Researcher: Which surface of the target does the binder cover?

Modeller: It lies across a helical face and the neighbouring strands of a bacterial stress-response A/B barrel domain-containing protein. All structures and outcomes here come from computation, and none has been measured.

Researcher: The target sequence is: MIKHVVVIKFKKDTGKNGIDKLEKKLGALPEQIAEIIKYEFGCDVLRSERSYDFTIVSVFDSLETLSKYIIHPKHQEVAGLIKEMSDSTIVVDFES

The starting design, an 88-residue minibinder, is: SAIRRLLPEIIRLARAFLRAVAAGASDGVLRDIRRQLRDAQRQLDAIKADFERRVAAQGGGEEDENEEESEERRLIKEADDELLFVLV

Modelled complex:
Amino acid sequence: MIKHVVVIKFKKDTGKNGIDKLEKKLGALPEQIAEIIKYEFGCDVLRSERSYDFTIVSVFDSLETLSKYIIHPKHQEVAGLIKEMSDSTIVVDFES
Amino acid sequence: SAIRRLLPEIIRLARAFLRAVAAGASDGVLRDIRRQLRDAQRQLDAIKADFERRVAAQGGGEEDENEEESEERRLIKEADDELLFVLV
């Protein structure tokens, strides 16, 4: 199993409407992309000096199924929205 | 400049990744391409850090950048976007 973890710091002018739009599109992906085994996301609740703003935690069978997810048109649409909204994006991929 | 050499490499790697996935490449092939993408990300991070140090040493903000610095910032953003679409 591969865990794909994305952590995002939004641009300062990102408002609640933008975050709601992102969450709606993310929530639709598990129904649209068969390769997704588990998919969770949400905003940070601590808001410390070390906190980023948002995370996506996802699970795939293999690097192949993760890679199919990455290039999937519906994911690419969401990746484009993340690009527009974010100052920073970091990723960890690990096996468990 | 370092970014002018790195950006074409990132584009090549991103295209190679897309083609490999479309061709049904094995996990081994995909791991190799992702390793190269990770190395490119590390190089980009070093370029970003060096760029920010140079801009800070000049006492200027983004609005005070010369044409060369503005172009370098644009190329860095292009590279960052390319990597986002294949890593995120």

How do they fit together?

Modeller: Binder helix 1 rests on target S67, K68, I70 and I71. Helix 2 covers target L63 and E64 and forms salt bridges to D93 and E95. Helix 3 meets target Q76, A79, G80 and K83, while the binder's tail reaches target H4, V6 and H75. Each mutant is compared with its parent, the best design up to that point.

Researcher: In binder helix 1, V21 sits against target S67, K68 and I71. What does V21N do?

Modeller: Predicted affinity is far lower, so valine stays. Asparagine keeps target S67 and I71 but loses K68, and binder R34 comes off target L63. Burying a polar amide beside an isoleucine is probably costly.

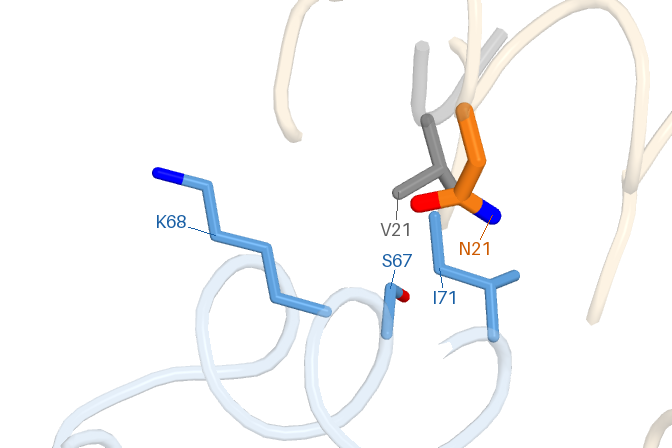
Binder V21N, with the old side chain gray, the new one orange, and target S67, K68 and I71 blue. Each close-up shows one of several predicted models, with close polar atoms joined by dashes; a bond that most other predictions lack is treated as absent in the text.

Researcher: And V21L/R31K/D81N? Besides the valine, this changes binder R31 in helix 2, which meets target L63 and pairs with E95, and binder D81 in helix 3, which leans on target K83.

Modeller: This mutant has far lower predicted affinity and is dropped. No reliable bound arrangement emerges, so contacts cannot tell us which mutation is responsible.

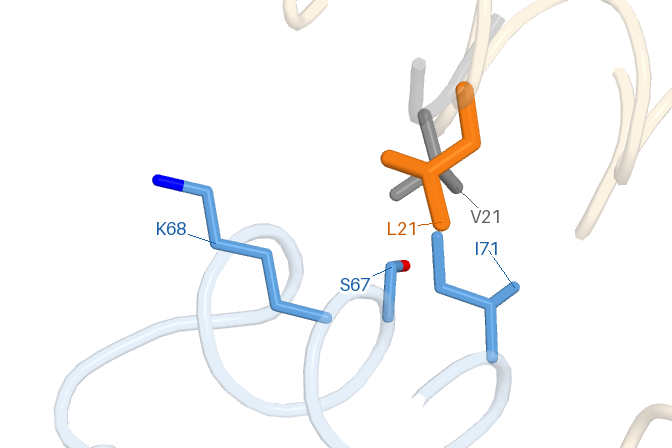
Binder V21L beside target S67, K68 and I71.

Researcher: Binder A22, in helix 1, has no persistent contact with the target. What happens with A22R?

Modeller: Predicted affinity is higher, and this becomes the parent. The arginine only grazes target I71, while binder F85 gains packing against target Q76. These small changes do not clearly explain the gain.

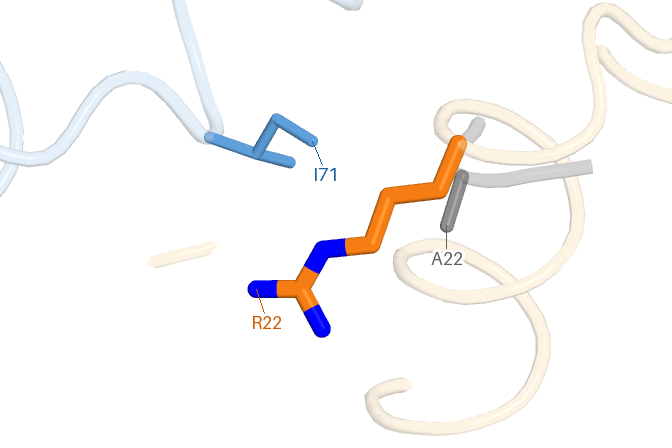
Binder A22R near target I71.

Researcher: What about V21W, which puts a large aromatic ring where the valine meets target S67, K68 and I71?

Modeller: Predicted affinity is much lower, and the parent keeps its valine. The binder can no longer be placed on the target with confidence. A plausible reading is that the indole is too bulky for the space between the helices.

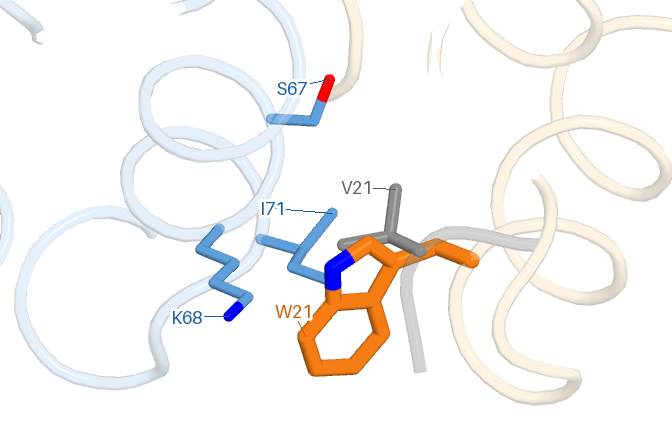
Binder V21W with target S67, K68 and I71.

Researcher: In helix 2, binder L30 covers target L63 and E64. In helix 3, binder L84 rests on target A79 and K83, and binder V86 brushes target I70. How does L30W/L84M/V86F fare?

Modeller: With far lower predicted affinity, it is set aside. Tryptophan adds target S67, methionine loses A79, and phenylalanine only skims I70 and I71. Elsewhere, binder F17 gains target I70 and binder D80 pairs with target K83, but binder V21 leaves target K68 and binder D81 stops packing against K83. The larger rings may shift how the helices sit, though no single mutation can be blamed.

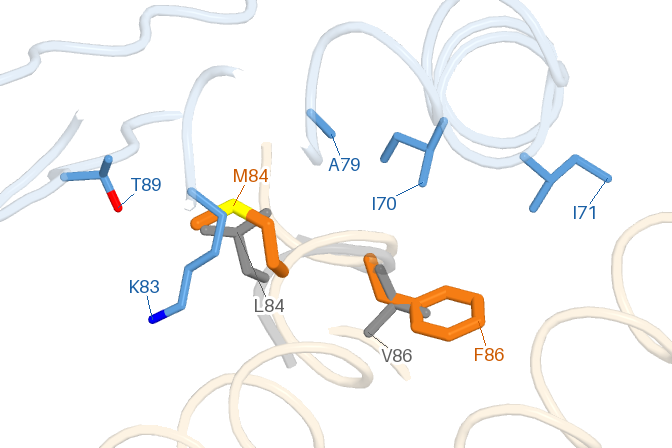
Binder L84M/V86F among target I70, I71, A79, K83 and T89.

Researcher: V21H/D27H/L30V changes that valine and leucine again, along with binder D27 in helix 2, which lightly contacts target L63 and E64. What is the result?

Modeller: Predicted affinity is far lower, and none of the three is kept. There is no dependable model of the complex to inspect. Histidine at 21 would fit the earlier trouble with polar or bulky side chains there, but the other mutations may contribute.

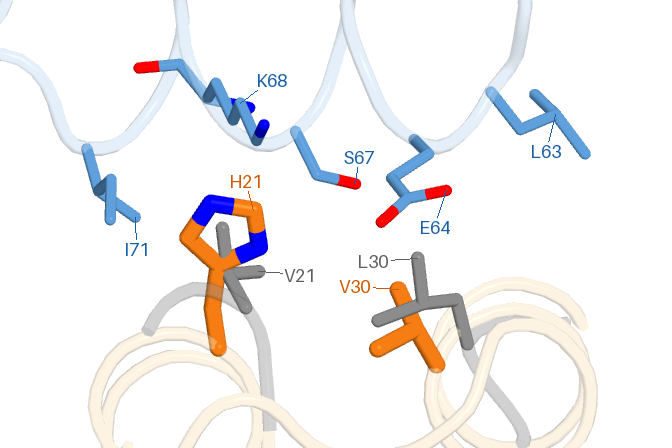
Binder V21H/L30V facing target L63, E64, S67, K68 and I71.

Researcher: Binder R34, in helix 2, lies against target L63 and forms a salt bridge with D93. What does R34I do?

Modeller: It lowers predicted affinity, so arginine remains. Isoleucine still contacts target L63 but has no charge to offer D93. Binder R38 takes up a salt bridge with that aspartate, and binder F17 gains target I70, yet these apparently do not make up for the original pairing.

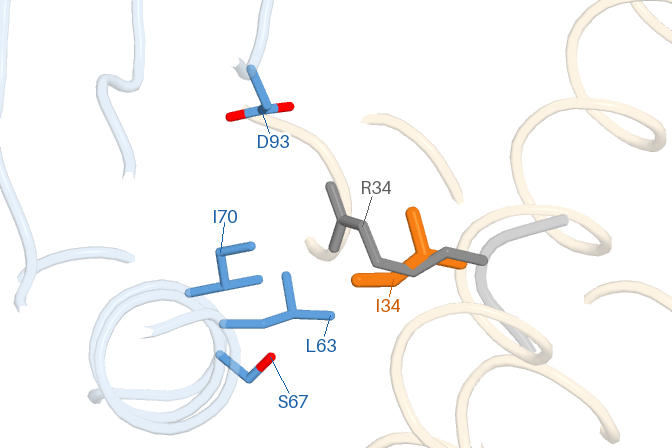
Binder R34I with target L63, S67, I70 and D93.

Researcher: At the binder's tail, V88 hydrogen-bonds through its backbone to target H4 and H75, and nestles against V6 and T89. What about V88A?

Modeller: Predicted affinity is lower, and valine is retained. Alanine preserves the backbone bonds but loses both side-chain contacts, while binder L84 shifts from target A79 to T89. This suggests that the tail needs enough nonpolar bulk to reach the strands as well as its hydrogen bonds.

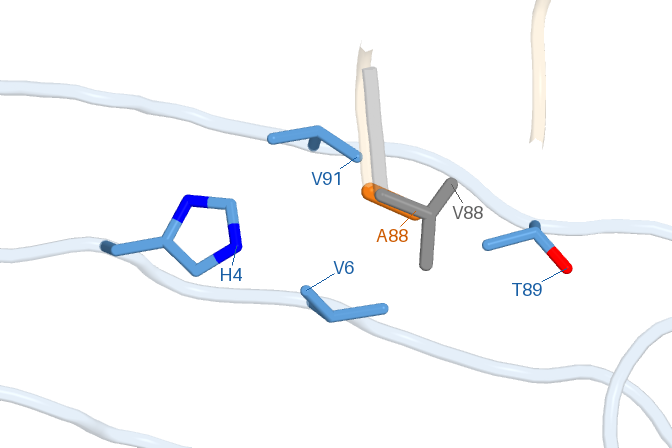
Binder V88A beside target H4, V6, T89 and V91.

Researcher: Binder R22 only grazes target I71. What happens if it becomes leucine, in R22L?

Modeller: Predicted affinity is about the same, so the parent keeps arginine. Leucine settles against target I71, while binder F85 loses its packing with target Q76. Since a neutral side chain does about as well, the positive charge at 22 is probably not essential.

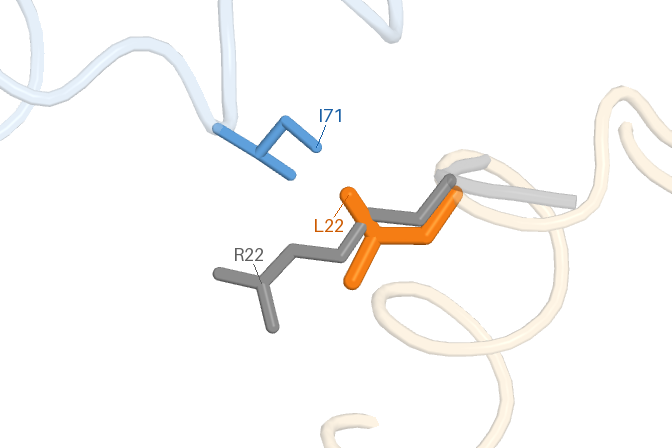
Binder R22L next to target I71.

Researcher: Consider V21L/L84F/V88I. In the parent, binder V21 meets target S67, K68 and I71, binder L84 meets target A79 and K83, and binder V88 holds the tail against target H4, V6, H75 and T89.

Modeller: The combination has lower predicted affinity and is not carried forward. Leucine keeps the valine's partners, phenylalanine adds target I82 and T89, and isoleucine adds V91 but loses the bond to H75. Salt bridges form from binder R38 to target D93 and from binder D80 to target K83. However, binder F17 leaves target I71 and binder F85 leaves target K83. The added bulk may win local contacts at the expense of the overall fit.

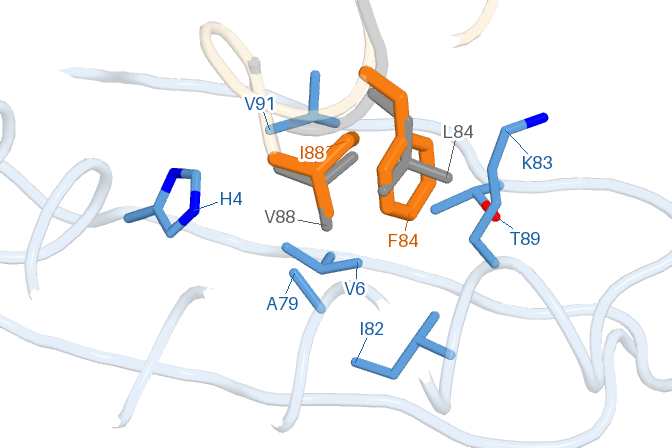
Binder L84F/V88I among target H4, V6, A79, I82, K83, T89 and V91.

Researcher: Binder E69, in helix 3, makes no lasting contact with the target. What does E69Q do?

Modeller: It leaves predicted affinity essentially unchanged, and the parent stands. Glutamine does not engage the target either, which probably explains the tolerance. A salt bridge between binder D81 and target K83 disappears without evident cost.

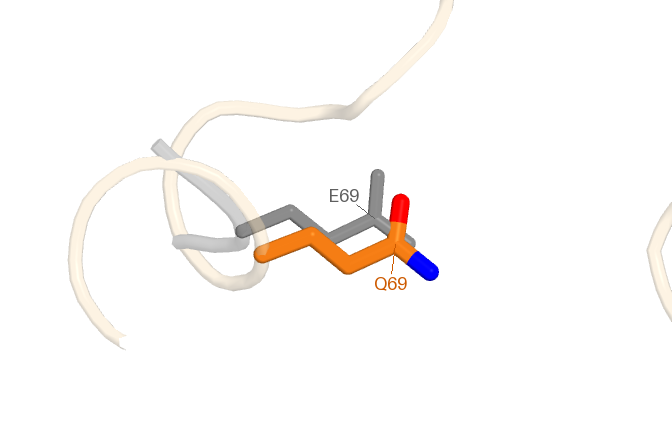
Binder E69Q, with no target residue near enough to show.

Researcher: In helix 1, binder L18 leans on target I71. How does L18M compare?

Modeller: The two are about level in predicted affinity, so methionine is not adopted. It rests on the same isoleucine, and one medium-sized nonpolar side chain seems able to stand in for another here.

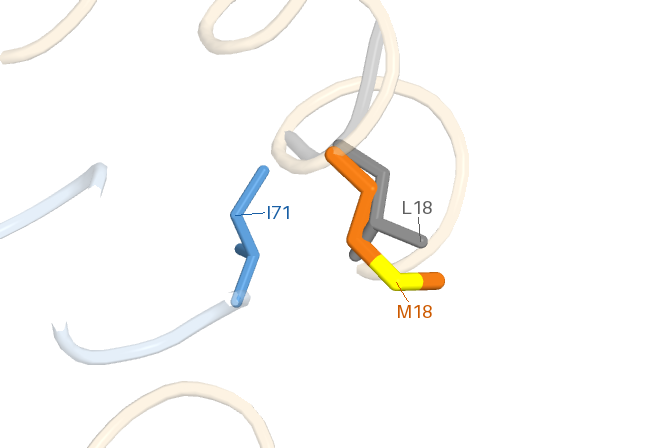
Binder L18M beside target I71.

Researcher: Binder F85, in helix 3, spreads over target Q76, A79, G80 and K83, with a backbone hydrogen bond to Q76. What about F85V?

Modeller: Predicted affinity is lower, and the mutant is dropped. Valine keeps the backbone bond, but packs only against target A79. Binder F17 gains target I70, while binder V88 loses target T89 and binder D81 loses its salt bridge to target K83. Valine is probably too short to cover the surface around target G80, where the lack of a side chain leaves room to fill.

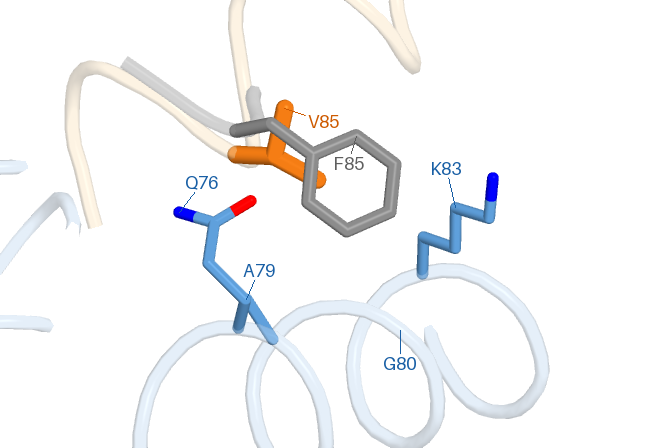
Binder F85V facing target Q76, A79, G80 and K83.

Researcher: L18R/L84I/F85M changes that phenylalanine together with binder L18, on target I71, and binder L84, on target A79 and K83. How does it fare?

Modeller: Predicted affinity is higher, so all three join A22R in the new parent. Arginine trades packing on target I71 for a hydrogen bond to Q76. Isoleucine keeps only target K83, and methionine preserves all the phenylalanine's contacts. As with F85V, binder F17 gains target I70, binder V88 loses target T89, and the binder D81 salt bridge goes. The new hydrogen bond and a long, flexible side chain at 85 are plausible contributors, but their effects cannot be separated.

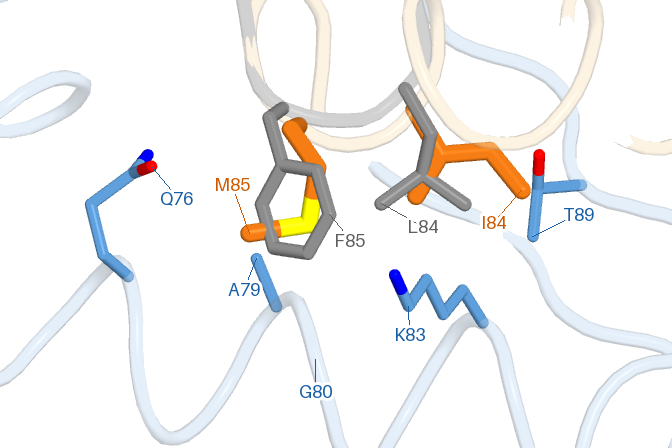
Binder L84I/F85M with target Q76, A79, G80, K83 and T89.

Researcher: Binder V21 still sits on target S67, K68 and I71. What does V21I do, keeping the branched shape and adding one carbon?

Modeller: It gives lower predicted affinity, so valine stays. Isoleucine touches the same residues, and binder R38 pairs with target D93, but binder F17 loses target I71 and binder M85 loses target K83. Even one extra carbon may nudge the binder out of its close fit.

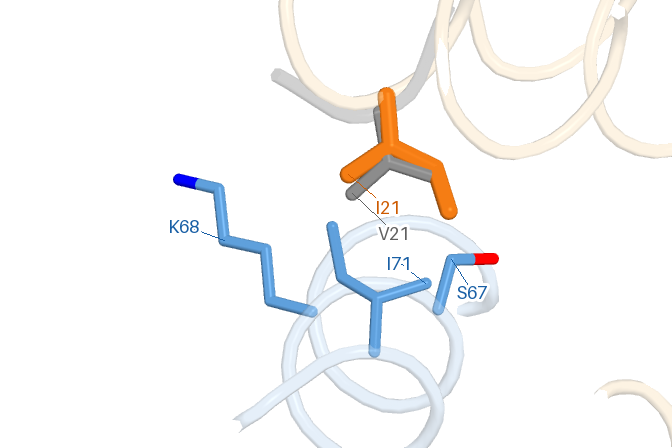
Binder V21I against target S67, K68 and I71.

Researcher: And V21L on its own, replacing the valine on that same patch?

Modeller: Predicted affinity is far lower, and the parent is unchanged. Leucine retains target S67, K68 and I71, while binder F17 comes off target I70. That alone hardly explains so large a drop, but the site seems sensitive to size and shape. Leucine may therefore have contributed to the losses in both earlier combinations containing it.

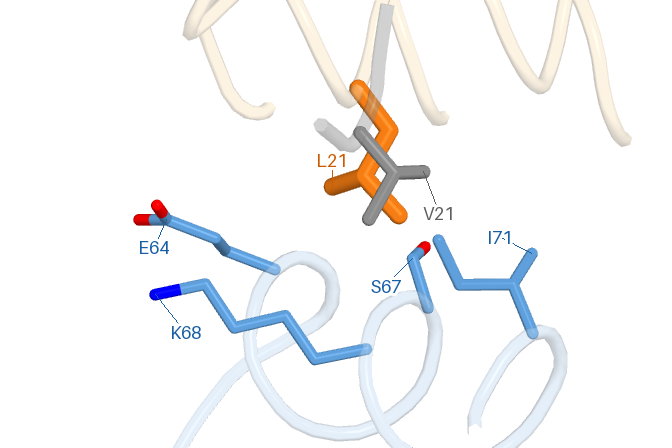
Binder V21L with target E64, S67, K68 and I71.

Researcher: Binder E65 and N66 lie in a loop and R73 in helix 3, all without regular target contact. What happens with E65M/N66T/R73Q?

Modeller: Predicted affinity hardly moves, and the mutations are not kept. The new residues stay off the interface too, which is the likely reason.

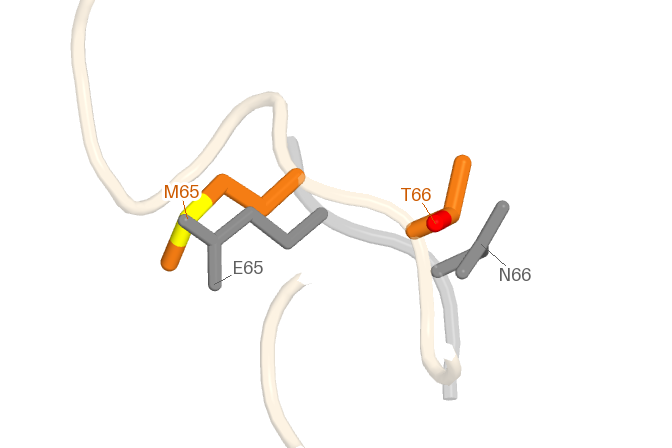
Binder E65M/N66T, with no target residue close enough to draw.

Researcher: What about L30M/M85A/L87Y? Binder L30 covers target L63 and E64, binder M85 spans target Q76, A79, G80 and K83, and binder L87, in helix 3, brushes target H4, I70 and V91.

Modeller: Predicted affinity is lower, so the parent stands. Methionine at 30 finds no stable contact, alanine keeps only the backbone bond to target Q76, and tyrosine touches as lightly as leucine does. Binder R31 and R34 leave target L63, with R34 now bonding to target S67, and binder R18 swaps target Q76 for I71. Lost packing on two helices probably underlies the decline, though each mutation's share is unknown.

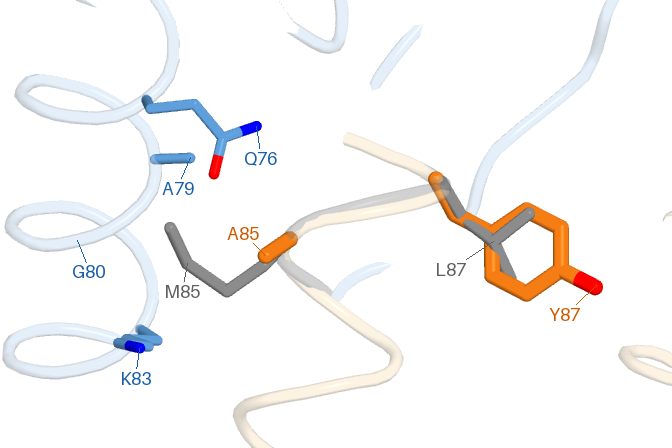
Binder M85A/L87Y with target Q76, A79, G80 and K83.

Researcher: Which design comes out best overall?

Modeller: The one carrying L18R/A22R/L84I/F85M, which has higher predicted affinity than the start and a confidently modelled interface. Its sequence is: SAIRRLLPEIIRLARAFRRAVRAGASDGVLRDIRRQLRDAQRQLDAIKADFERRVAAQGGGEEDENEEESEERRLIKEADDELIMVLV

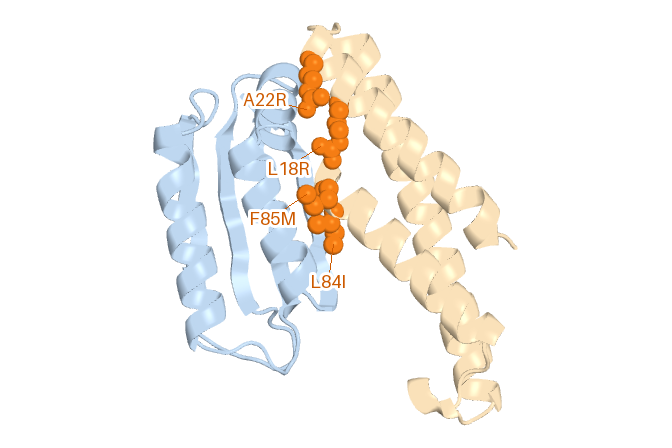
The final complex, with the target pale blue, the binder pale orange, and side chains that differ from the start as orange spheres.

Researcher: So what does this target want from a binder?

Modeller: The predictions favor a close fit over target S67, K68, I70 and I71, supplied by binder F17 and a small nonpolar valine at 21. On helix 2, they favor keeping L30 over target L63 and E64, and an arginine at 34 to pair with target D93. Binder position 85 does best with a long nonpolar side chain, methionine or phenylalanine, across target Q76, A79, G80 and K83. At 88, valine provides packing against target V6 alongside a backbone bond to H4.

There is more freedom at binder position 22, where arginine and leucine do about equally well. Arginine at 18, bonded to target Q76, and isoleucine at 84, against target K83, are supported only as a set with binder M85. The changes tried away from the interface make little difference. The predictions argue against shortening the side chains at 85 or 88, removing the charge at 34, and above all putting a larger or polar residue at 21.